Researcher: A tryptophan sits on a loop beside two cysteines in the target, a TlpA family protein disulfide reductase from Alphaproteobacteria. A 72-residue minibinder lies against it.

The target sequence is: MTYDCTRRAAVIGGLAYMLYAAPLAAASDYDWRPAQLPPGADASFTDRNGRKLSLSTLRGKPVLLNIWATWCAPCVIELPALDRLQRDLKKRLDVVALSVDRSGMPIVRTALRKLSIRHLDAYVDVSGEVVARFKVPSLPATIAISAEGKPLYIRRGRVDWDDPAEREKLRAIFQW

The starting binder is: VYATMDDPKMTKREKREFFMSNYGNVPGDERRLAREILIDIYEDLAEEARDDGDYRHERAYRIAIEVLREDR

Computed backbone of the complex, before any changes:
Amino acid sequence: MTYDCTRRAAVIGGLAYMLYAAPLAAASDYDWRPAQLPPGADASFTDRNGRKLSLSTLRGKPVLLNIWATWCAPCVIELPALDRLQRDLKKRLDVVALSVDRSGMPIVRTALRKLSIRHLDAYVDVSGEVVARFKVPSLPATIAISAEGKPLYIRRGRVDWDDPAEREKLRAIFQW
Amino acid sequence: VYATMDDPKMTKREKREFFMSNYGNVPGDERRLAREILIDIYEDLAEEARDDGDYRHERAYRIAIEVLREDR
Repeated sequence: MTYDCTRRAAVIGGLAYMLYAAPLAAASDYDWRPAQLPPGADASFTDRNGRKLSLSTLRGKPVLLNIWATWCAPCVIELPALDRLQRDLKKRLDVVALSVDRSGMPIVRTALRKLSIRHLDAYVDVSGEVVARFKVPSLPATIAISAEGKPLYIRRGRVDWDDPAEREKLRAIFQW
Repeated sequence: VYATMDDPKMTKREKREFFMSNYGNVPGDERRLAREILIDIYEDLAEEARDDGDYRHERAYRIAIEVLREDR
């Protein structure tokens, strides 16, 4: 249980590093890193019909929670590729593109329509609860959440979700 | 925590600073596309606000559109 980095530094220094705070020193702010959130971290948001939901209502399938806003250019640019990701992986993964726009569902609905989004649904949190609960440092931010509702990894910044290398990371994270 | 381009309390200068903070590192073609989308969104919202008699928010949306159109 207790790992002493000094005791194993010569042999498994990289392993101890990978086991405790995997890739803190090697990770950039723009790659996946451990979410460091309590298991079962949750937040409320609203669907297109005004129904209040939480991440716990989505258990049973892994969730890719993408936090965005219409005023966030890199967010808007990545949405079409996120839409294709949802299309391609709908049997394995739910992509939840959650807007934090204070103007709420009308602005979100308009943005998704103008971007010709076909597979992502409209979700909004006008309260800022998601940002606070998940300690979102900047937008866009993406959180990988297990089928059991456990936050696994967080990634800040835009991702090319059409890139096979990025999709392979998702396969590894969720163990397909 | 998040300032927004459409906030009626933000001056035009503040809206421009907000835009540059979020768009400054976006490559030119992608930046142009995102700008066009935001302009379309804010035009719809400005029309809705005008139709509702909410001229304060209409003005805020139109100032945001000015900021987006001035970007090169």

Modeller: That tryptophan is the target's Trp71. All structures and binding effects here are computed, not measured, and may be mistaken. Each replacement is in the binder, and the contact partners named are the target's.

Researcher: The first design combines Ala3Asp, at a loop position with no steady contact, and Leu38Phe in helix 2, where leucine rests on Thr70. How does it compare with the start?

Modeller: It is predicted to bind worse, with no reliable pose. The ring may crowd the surface around Thr70, but the added charge could also matter.

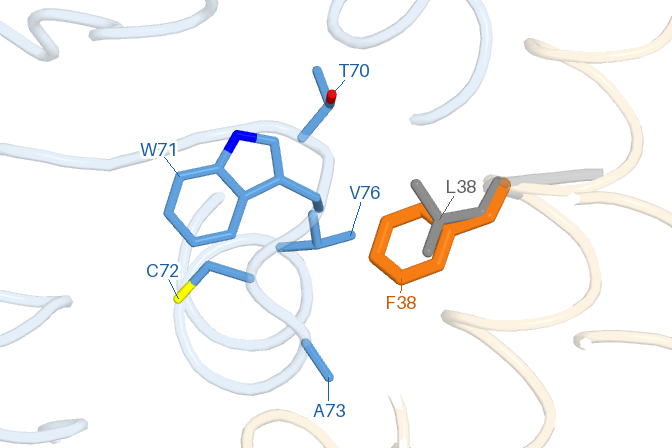
Leu38Phe is overlaid on the earlier pose near Thr70 and Trp71, with the old side chain gray, the new one orange and target residues blue. In every panel, a dashed line is a polar contact in that particular model; the text goes by what most predictions agree on, which may be fewer bonds.

Researcher: Glu30 in helix 2 touches Ile77 and forms a salt bridge with Arg158, while Tyr61 in helix 3 grazes Ser103. Do Glu30Phe, Leu38Pro and Tyr61Gln hurt or help?

Modeller: They hurt badly in the prediction, and no dependable pose emerges. Phenylalanine cannot keep the salt bridge, and proline probably disrupts helix 2.

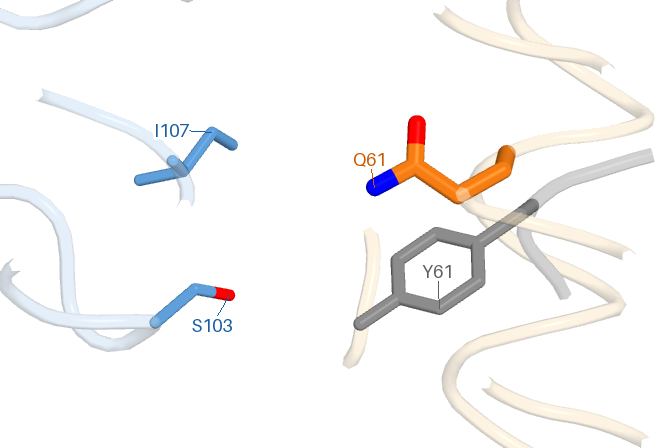
Tyr61Gln is overlaid on the earlier pose beside Ser103 and Ile107.

Researcher: Tyr2, in the N-terminal loop, lies against Trp71. Is Tyr2Asn with Glu30Asn, at the Arg158 bridge, expected to increase affinity?

Modeller: No, a decrease is expected, and the placement is uncertain. Losing an aromatic contact or a charge pair could each explain it.

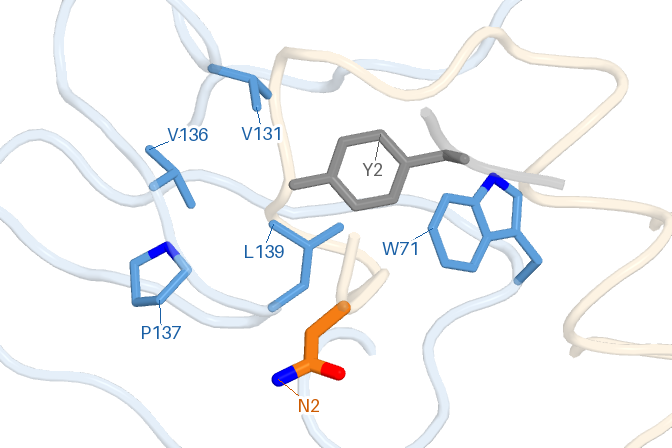
Tyr2Asn is overlaid on the earlier pose near Trp71, Val131 and Leu139.

Researcher: Leu45 in helix 2 contacts Ile107. Is Leu45Lys, together with Tyr2Trp at Trp71 and Tyr61Gln near Ser103, a gain for affinity?

Modeller: No, predicted affinity falls, again without a trustworthy pose. Lysine's charge seems a poor partner for nonpolar Ile107, though the three effects cannot be separated.

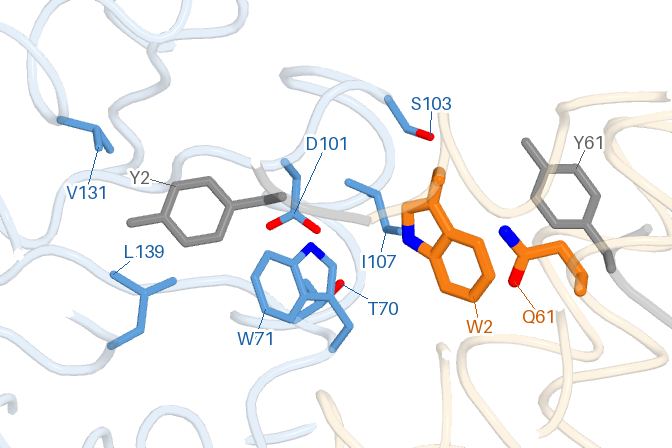
Tyr2Trp and Tyr61Gln are overlaid on the earlier pose, with Trp71, Ser103 and Ile107 drawn.

Researcher: In helix 2, Asp40 bridges to Lys114, and Ile41 sits against Thr110, Ala111 and Lys114. Are Asp40Tyr and Ile41Lys likely to reinforce the interaction?

Modeller: No, they likely undermine it severely, leaving no credible pose. Together they remove a negative charge and add a positive one beside Lys114, which could turn attraction into repulsion.

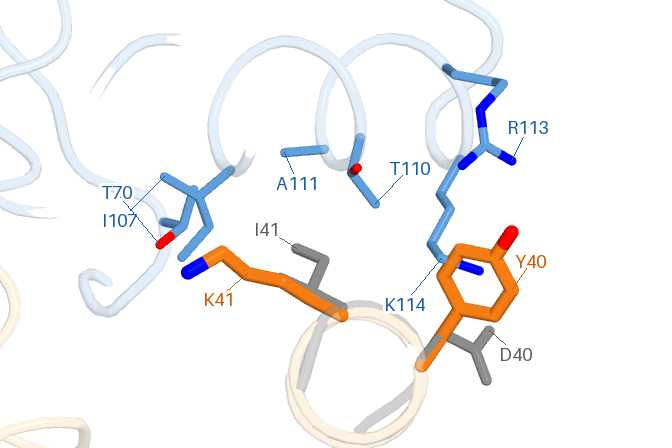
Asp40Tyr and Ile41Lys are overlaid on the earlier pose near Thr110, Ala111 and Lys114.

Researcher: Asn22 in helix 1 touches Trp71, and Asp44 in helix 2 pairs with Arg113 and Lys114. Do Asn22Leu and Asp44Glu leave the target bound more firmly?

Modeller: Yes, much more firmly in the prediction, and this becomes the running best. Leu22 offers Trp71 a nonpolar surface, while the longer Glu44 keeps both salt bridges and packs against Thr110 and Lys114. Either could explain the gain. The binder also shifts, bringing its Met5 onto Trp71 and costing its Asp6 a hydrogen bond to Ser103.

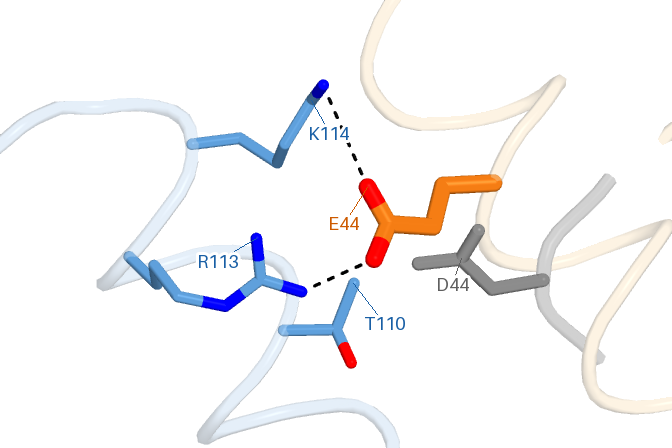
Asp44Glu is shown with Thr110, Arg113 and Lys114.

Researcher: In helix 1, Phe18 leans on Trp71 and Asn25 on Pro74. After Phe18Ile and Asn25Tyr, how does binding compare with the running best?

Modeller: It is predicted to be far worse, with no settled pose. Isoleucine may cover Trp71 less well than a flat ring, or tyrosine may be too bulky beside Pro74.

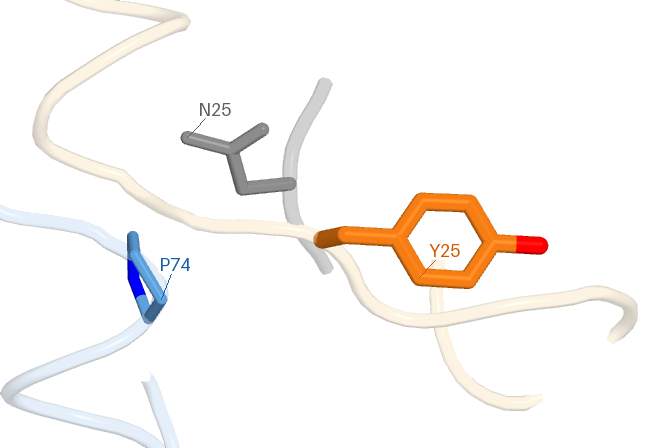
Asn25Tyr is overlaid on the earlier pose beside Pro74.

Researcher: The loop residue Thr4 touches Trp71 and hydrogen-bonds to Arg102, while His57 in helix 3 bonds to Ser103. Do Thr4Ala and His57Ala help or hurt?

Modeller: They are predicted to hurt. Neither alanine keeps a steady contact, and the binder shifts, drawing its Tyr2 away from Val131, Ser138 and Leu139. The lost hydrogen bonds may have helped hold it in position.

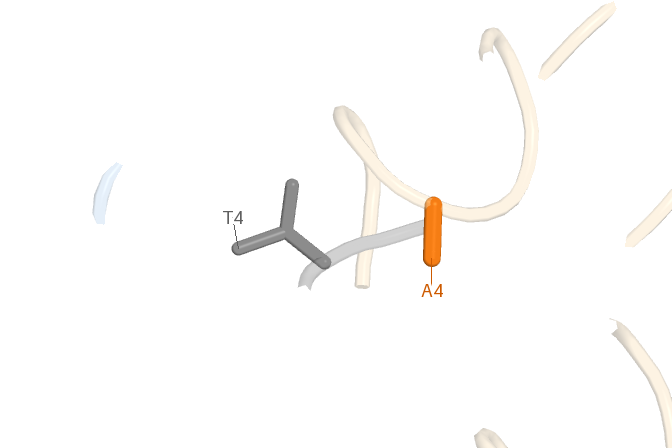
Thr4Ala is shown with the old binder laid onto the new pose and no target residue near enough to draw.

Researcher: Leu22 rests on Trp71, and Ile37 in helix 2 only brushes Leu115. Should we expect higher affinity from Leu22Val with Ile37Met?

Modeller: No, a large decrease is expected. Met37 reaches Leu115, but Val22 contacts Cys72 and Pro74 instead of Trp71. The shorter side chain probably leaves the tryptophan less covered, although it is not tested alone.

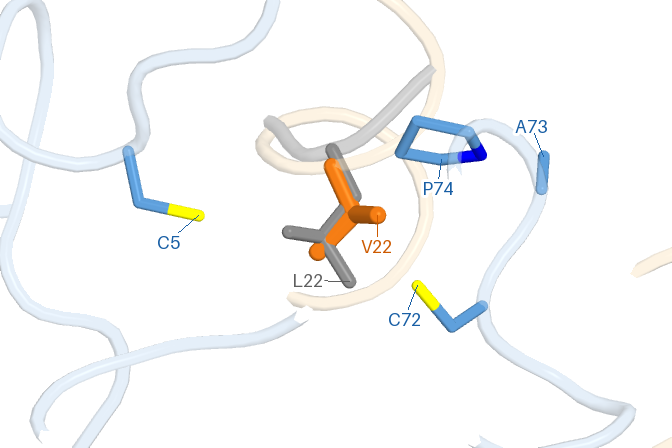
Leu22Val is shown near Cys72, Ala73 and Pro74, with the old binder laid onto the new pose.

Researcher: Tyr2 now contacts Trp71, Val131, Ser138 and Leu139, while Tyr61 lightly touches Thr70 and Ile107. Are Tyr2Met and Tyr61Ala gain-of-affinity replacements?

Modeller: No, they sharply reduce predicted affinity. The binder adopts a different pose, with Met2 just skimming Ser138 and Leu139 and Ala61 making no lasting contact. Removing both rings may loosen separate parts of the interface at once.

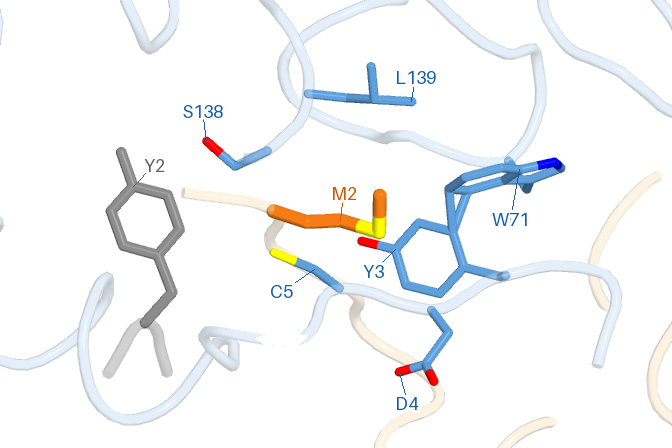
Tyr2Met is shown near Trp71, Ser138 and Leu139, with the old binder laid onto the new pose.

Researcher: Phe19 in helix 1 grazes Trp71. In helix 2, Leu38 lies on Ala73 and Val76, and Glu48 hydrogen-bonds to Thr110. Would Phe19Tyr, Leu38Tyr and Glu48Asn strengthen the interaction?

Modeller: No, they likely weaken it greatly. Tyr38 contacts Trp71 instead, Tyr19 and Asn48 hold no steady contact, and the pose shifts. Position 38 may lack room for a ring, as with phenylalanine, and asparagine may be too short to reach Thr110.

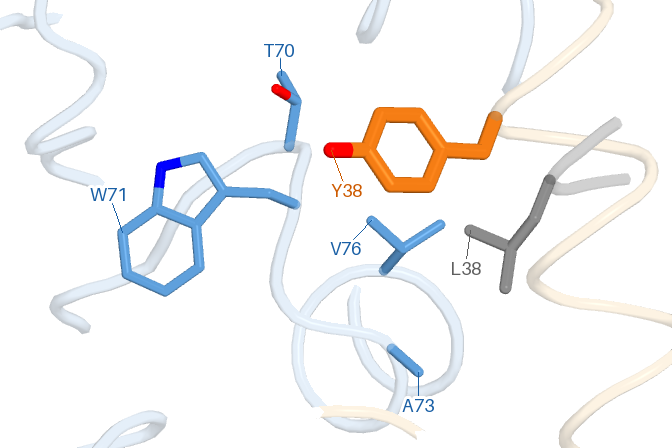
Leu38Tyr is shown with Thr70, Trp71, Ala73 and Val76.

Researcher: With Asn25 on Pro74 and Glu48 bonded to Thr110, I wonder whether Asn25Gln and Glu48Gln make the binder hold more firmly.

Modeller: Yes, far more firmly by prediction, making this the running best. Gln25 keeps Pro74 and hydrogen-bonds to the backbone of Leu139. Gln48 keeps its bond to Thr110, adds one to the backbone of Pro106 and packs against Ile107. Glutamine reaches farther than asparagine and, unlike glutamate, can donate a hydrogen bond, so both may contribute.

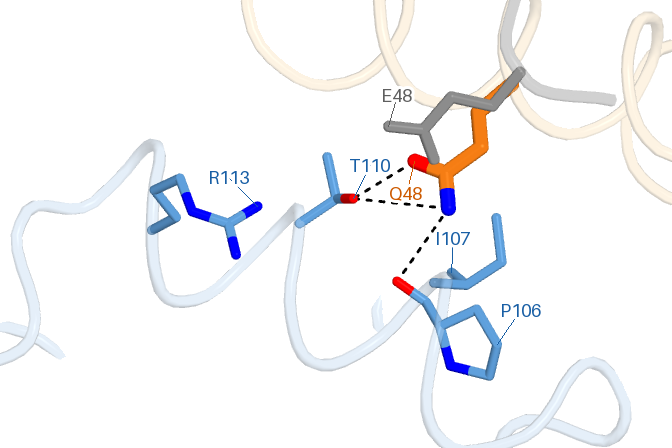
Glu48Gln is shown with Pro106, Ile107 and Thr110.

Researcher: Ile41 now touches Lys114 and Leu115, and Glu44 lies on Thr110 and bridges to Lys114. How do Ile41Met and Glu44Tyr compare with the running best?

Modeller: Predicted binding is comparable, so they are not carried forward. Met41 contacts Val76 and Leu115, and Tyr44 covers Thr110 and Lys114 without a salt bridge. Packing may be able to stand in for that charge pair.

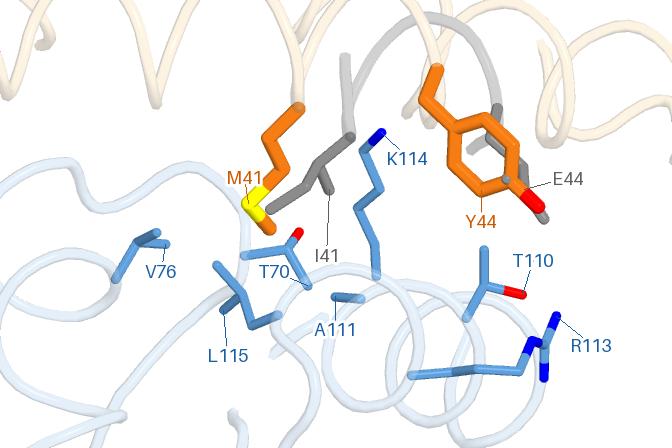
Ile41Met and Glu44Tyr are shown with Val76, Thr110, Lys114 and Leu115.

Researcher: Phe19 now sits on Ala73, and Gln25 links Pro74 with the Leu139 backbone. Do Phe19Tyr and Gln25Asp hurt or help?

Modeller: They hurt predicted binding greatly. The pose changes, and neither new residue keeps a steady contact. Aspartate is shorter and lacks glutamine's donor group, but Phe19Tyr appears in an earlier large loss too and may share the blame.

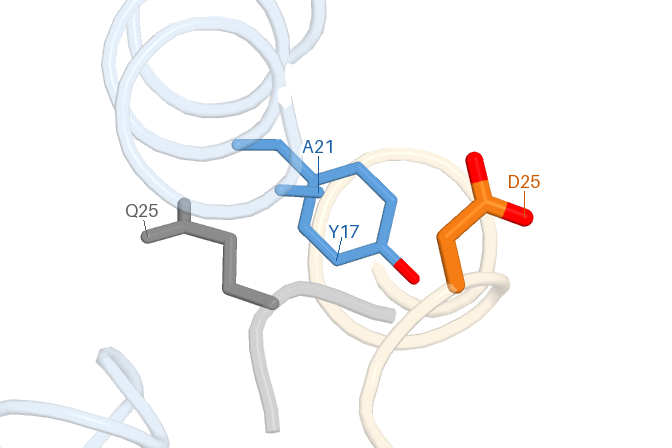
Gln25Asp is shown near the target's Tyr17 and Ala21, with the old binder laid onto the new pose.

Researcher: In the N-terminal loop, Thr4 touches Trp71 and Asp6 just reaches Arg102. Is an increase in affinity expected from Thr4Ser with Asp6Arg?

Modeller: No, a decrease is expected. Ser4 still touches Trp71, but Arg6 brings a positive charge close to Arg102, and repulsion is a plausible cause. The binder's Tyr42 also loses contact with Trp71, while its Tyr2 gains it.

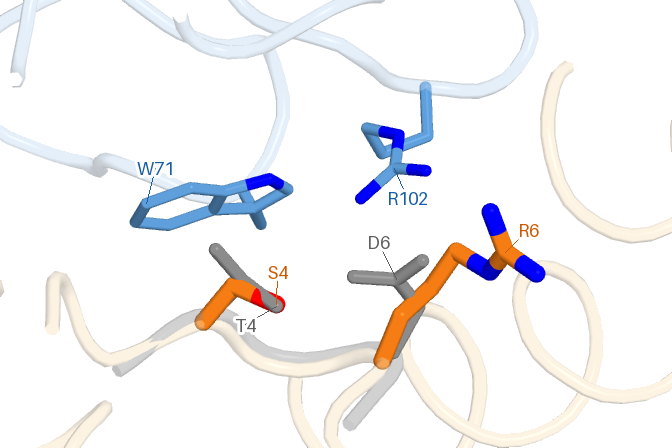
Thr4Ser and Asp6Arg are shown with Trp71 and Arg102.

Researcher: Tyr2 rests on Val131 and Leu139, Ile41 on Lys114 and Leu115, and Glu44 on Thr110 and Lys114, with its salt bridge. Do Tyr2Leu, Ile41Leu and Glu44Leu bring a gain in affinity?

Modeller: Yes, predicted affinity improves, and this is the new running best. Leu2 adds Ser138, Leu41 fits against Val76, Ala111 and Lys114, and Leu44 covers Thr110 and Lys114. The binder's Tyr42 gains a hydrogen bond to the Trp71 backbone. Better nonpolar fit seems to outweigh the lost bridge, though no single leucine can be credited.

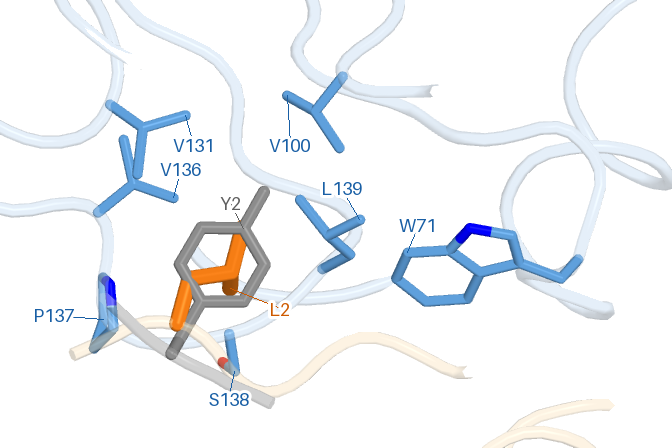
Tyr2Leu is shown with Val131, Ser138 and Leu139.

Researcher: Leu45 now nestles among Thr70, Ile107, Thr110 and Ala111, with Phe19 on Ala73 and Gln25 bonded to the Leu139 backbone. Are Phe19Trp, Gln25Val and Leu45Phe likely to reinforce binding?

Modeller: No, they likely undermine it heavily, and no convincing pose results. Valine cannot make the side-chain hydrogen bond, and either larger ring may crowd its site.

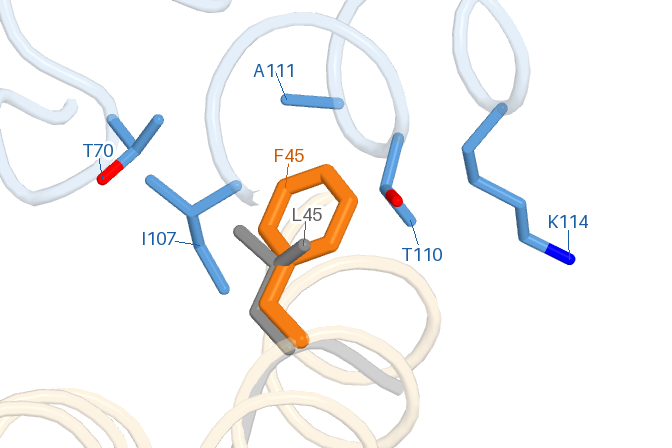
Leu45Phe is overlaid on the earlier pose among Thr70, Ile107, Thr110 and Ala111.

Researcher: Asp6 now forms a salt bridge with Arg102, and Leu45 has those same neighbours. Do Asp6Pro and Leu45Met leave the target more firmly bound?

Modeller: No, much less firmly in the prediction. Met45 keeps leucine's partners, but Pro6 has no steady contact, and the binder's Leu2, Thr4 and Phe19 lose Val131, Trp71 and Ala73, respectively. This suggests a disturbed N-terminal loop, without clearing methionine.

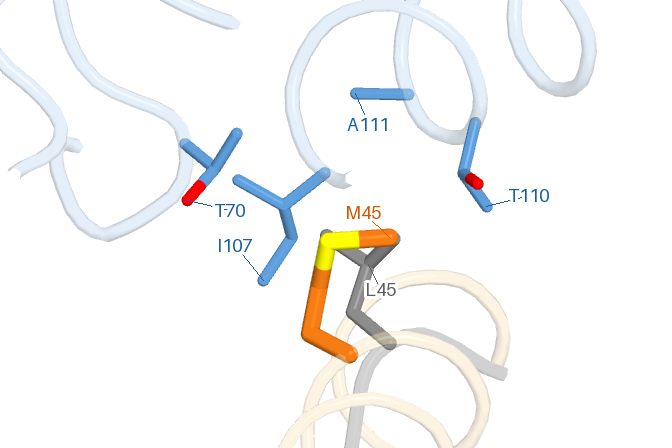
Leu45Met is shown with Thr70, Ile107, Thr110 and Ala111.

Researcher: Which design is best overall?

Modeller: The one carrying Tyr2Leu, Asn22Leu, Asn25Gln, Ile41Leu, Glu48Gln and leucine at position 44, reached through glutamate. It is predicted to bind far better than the start, with a confidently modelled interface.

Its sequence is: VLATMDDPKMTKREKREFFMSLYGQVPGDERRLAREILIDLYELLAEQARDDGDYRHERAYRIAIEVLREDR

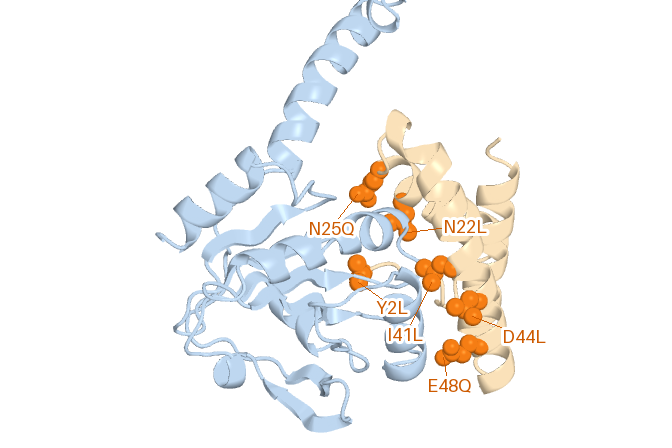
The final complex shows the target in pale blue, the binder in pale orange and side chains differing from the start as orange spheres.

Researcher: What does this target want from a binder?

Modeller: The predictions favor enclosing the target's Trp71 with the binder's Thr4, Met5, Phe18, Leu22 and Tyr42. They favor leucines at binder positions 38, 41, 44 and 45, along the surface formed by Val76, Ile107, Thr110 and Ala111, and at position 2 against Val131 and Leu139. Binder glutamines at 25 and 48 reach the target's backbone, while His57 and Tyr61 contact Ser103 and Thr70. The binder's Asp6, Glu30 and Asp40 pair with Arg102, Arg158 and Lys114, whereas position 44 can do without a charge.

They disfavor positive charges facing Arg102 or Lys114, rings at binder position 38, larger rings at 19, proline at 6 or 38, and shorter side chains at 22, 25 or 48. Since replacements always come in groups here, each of these preferences is an inference.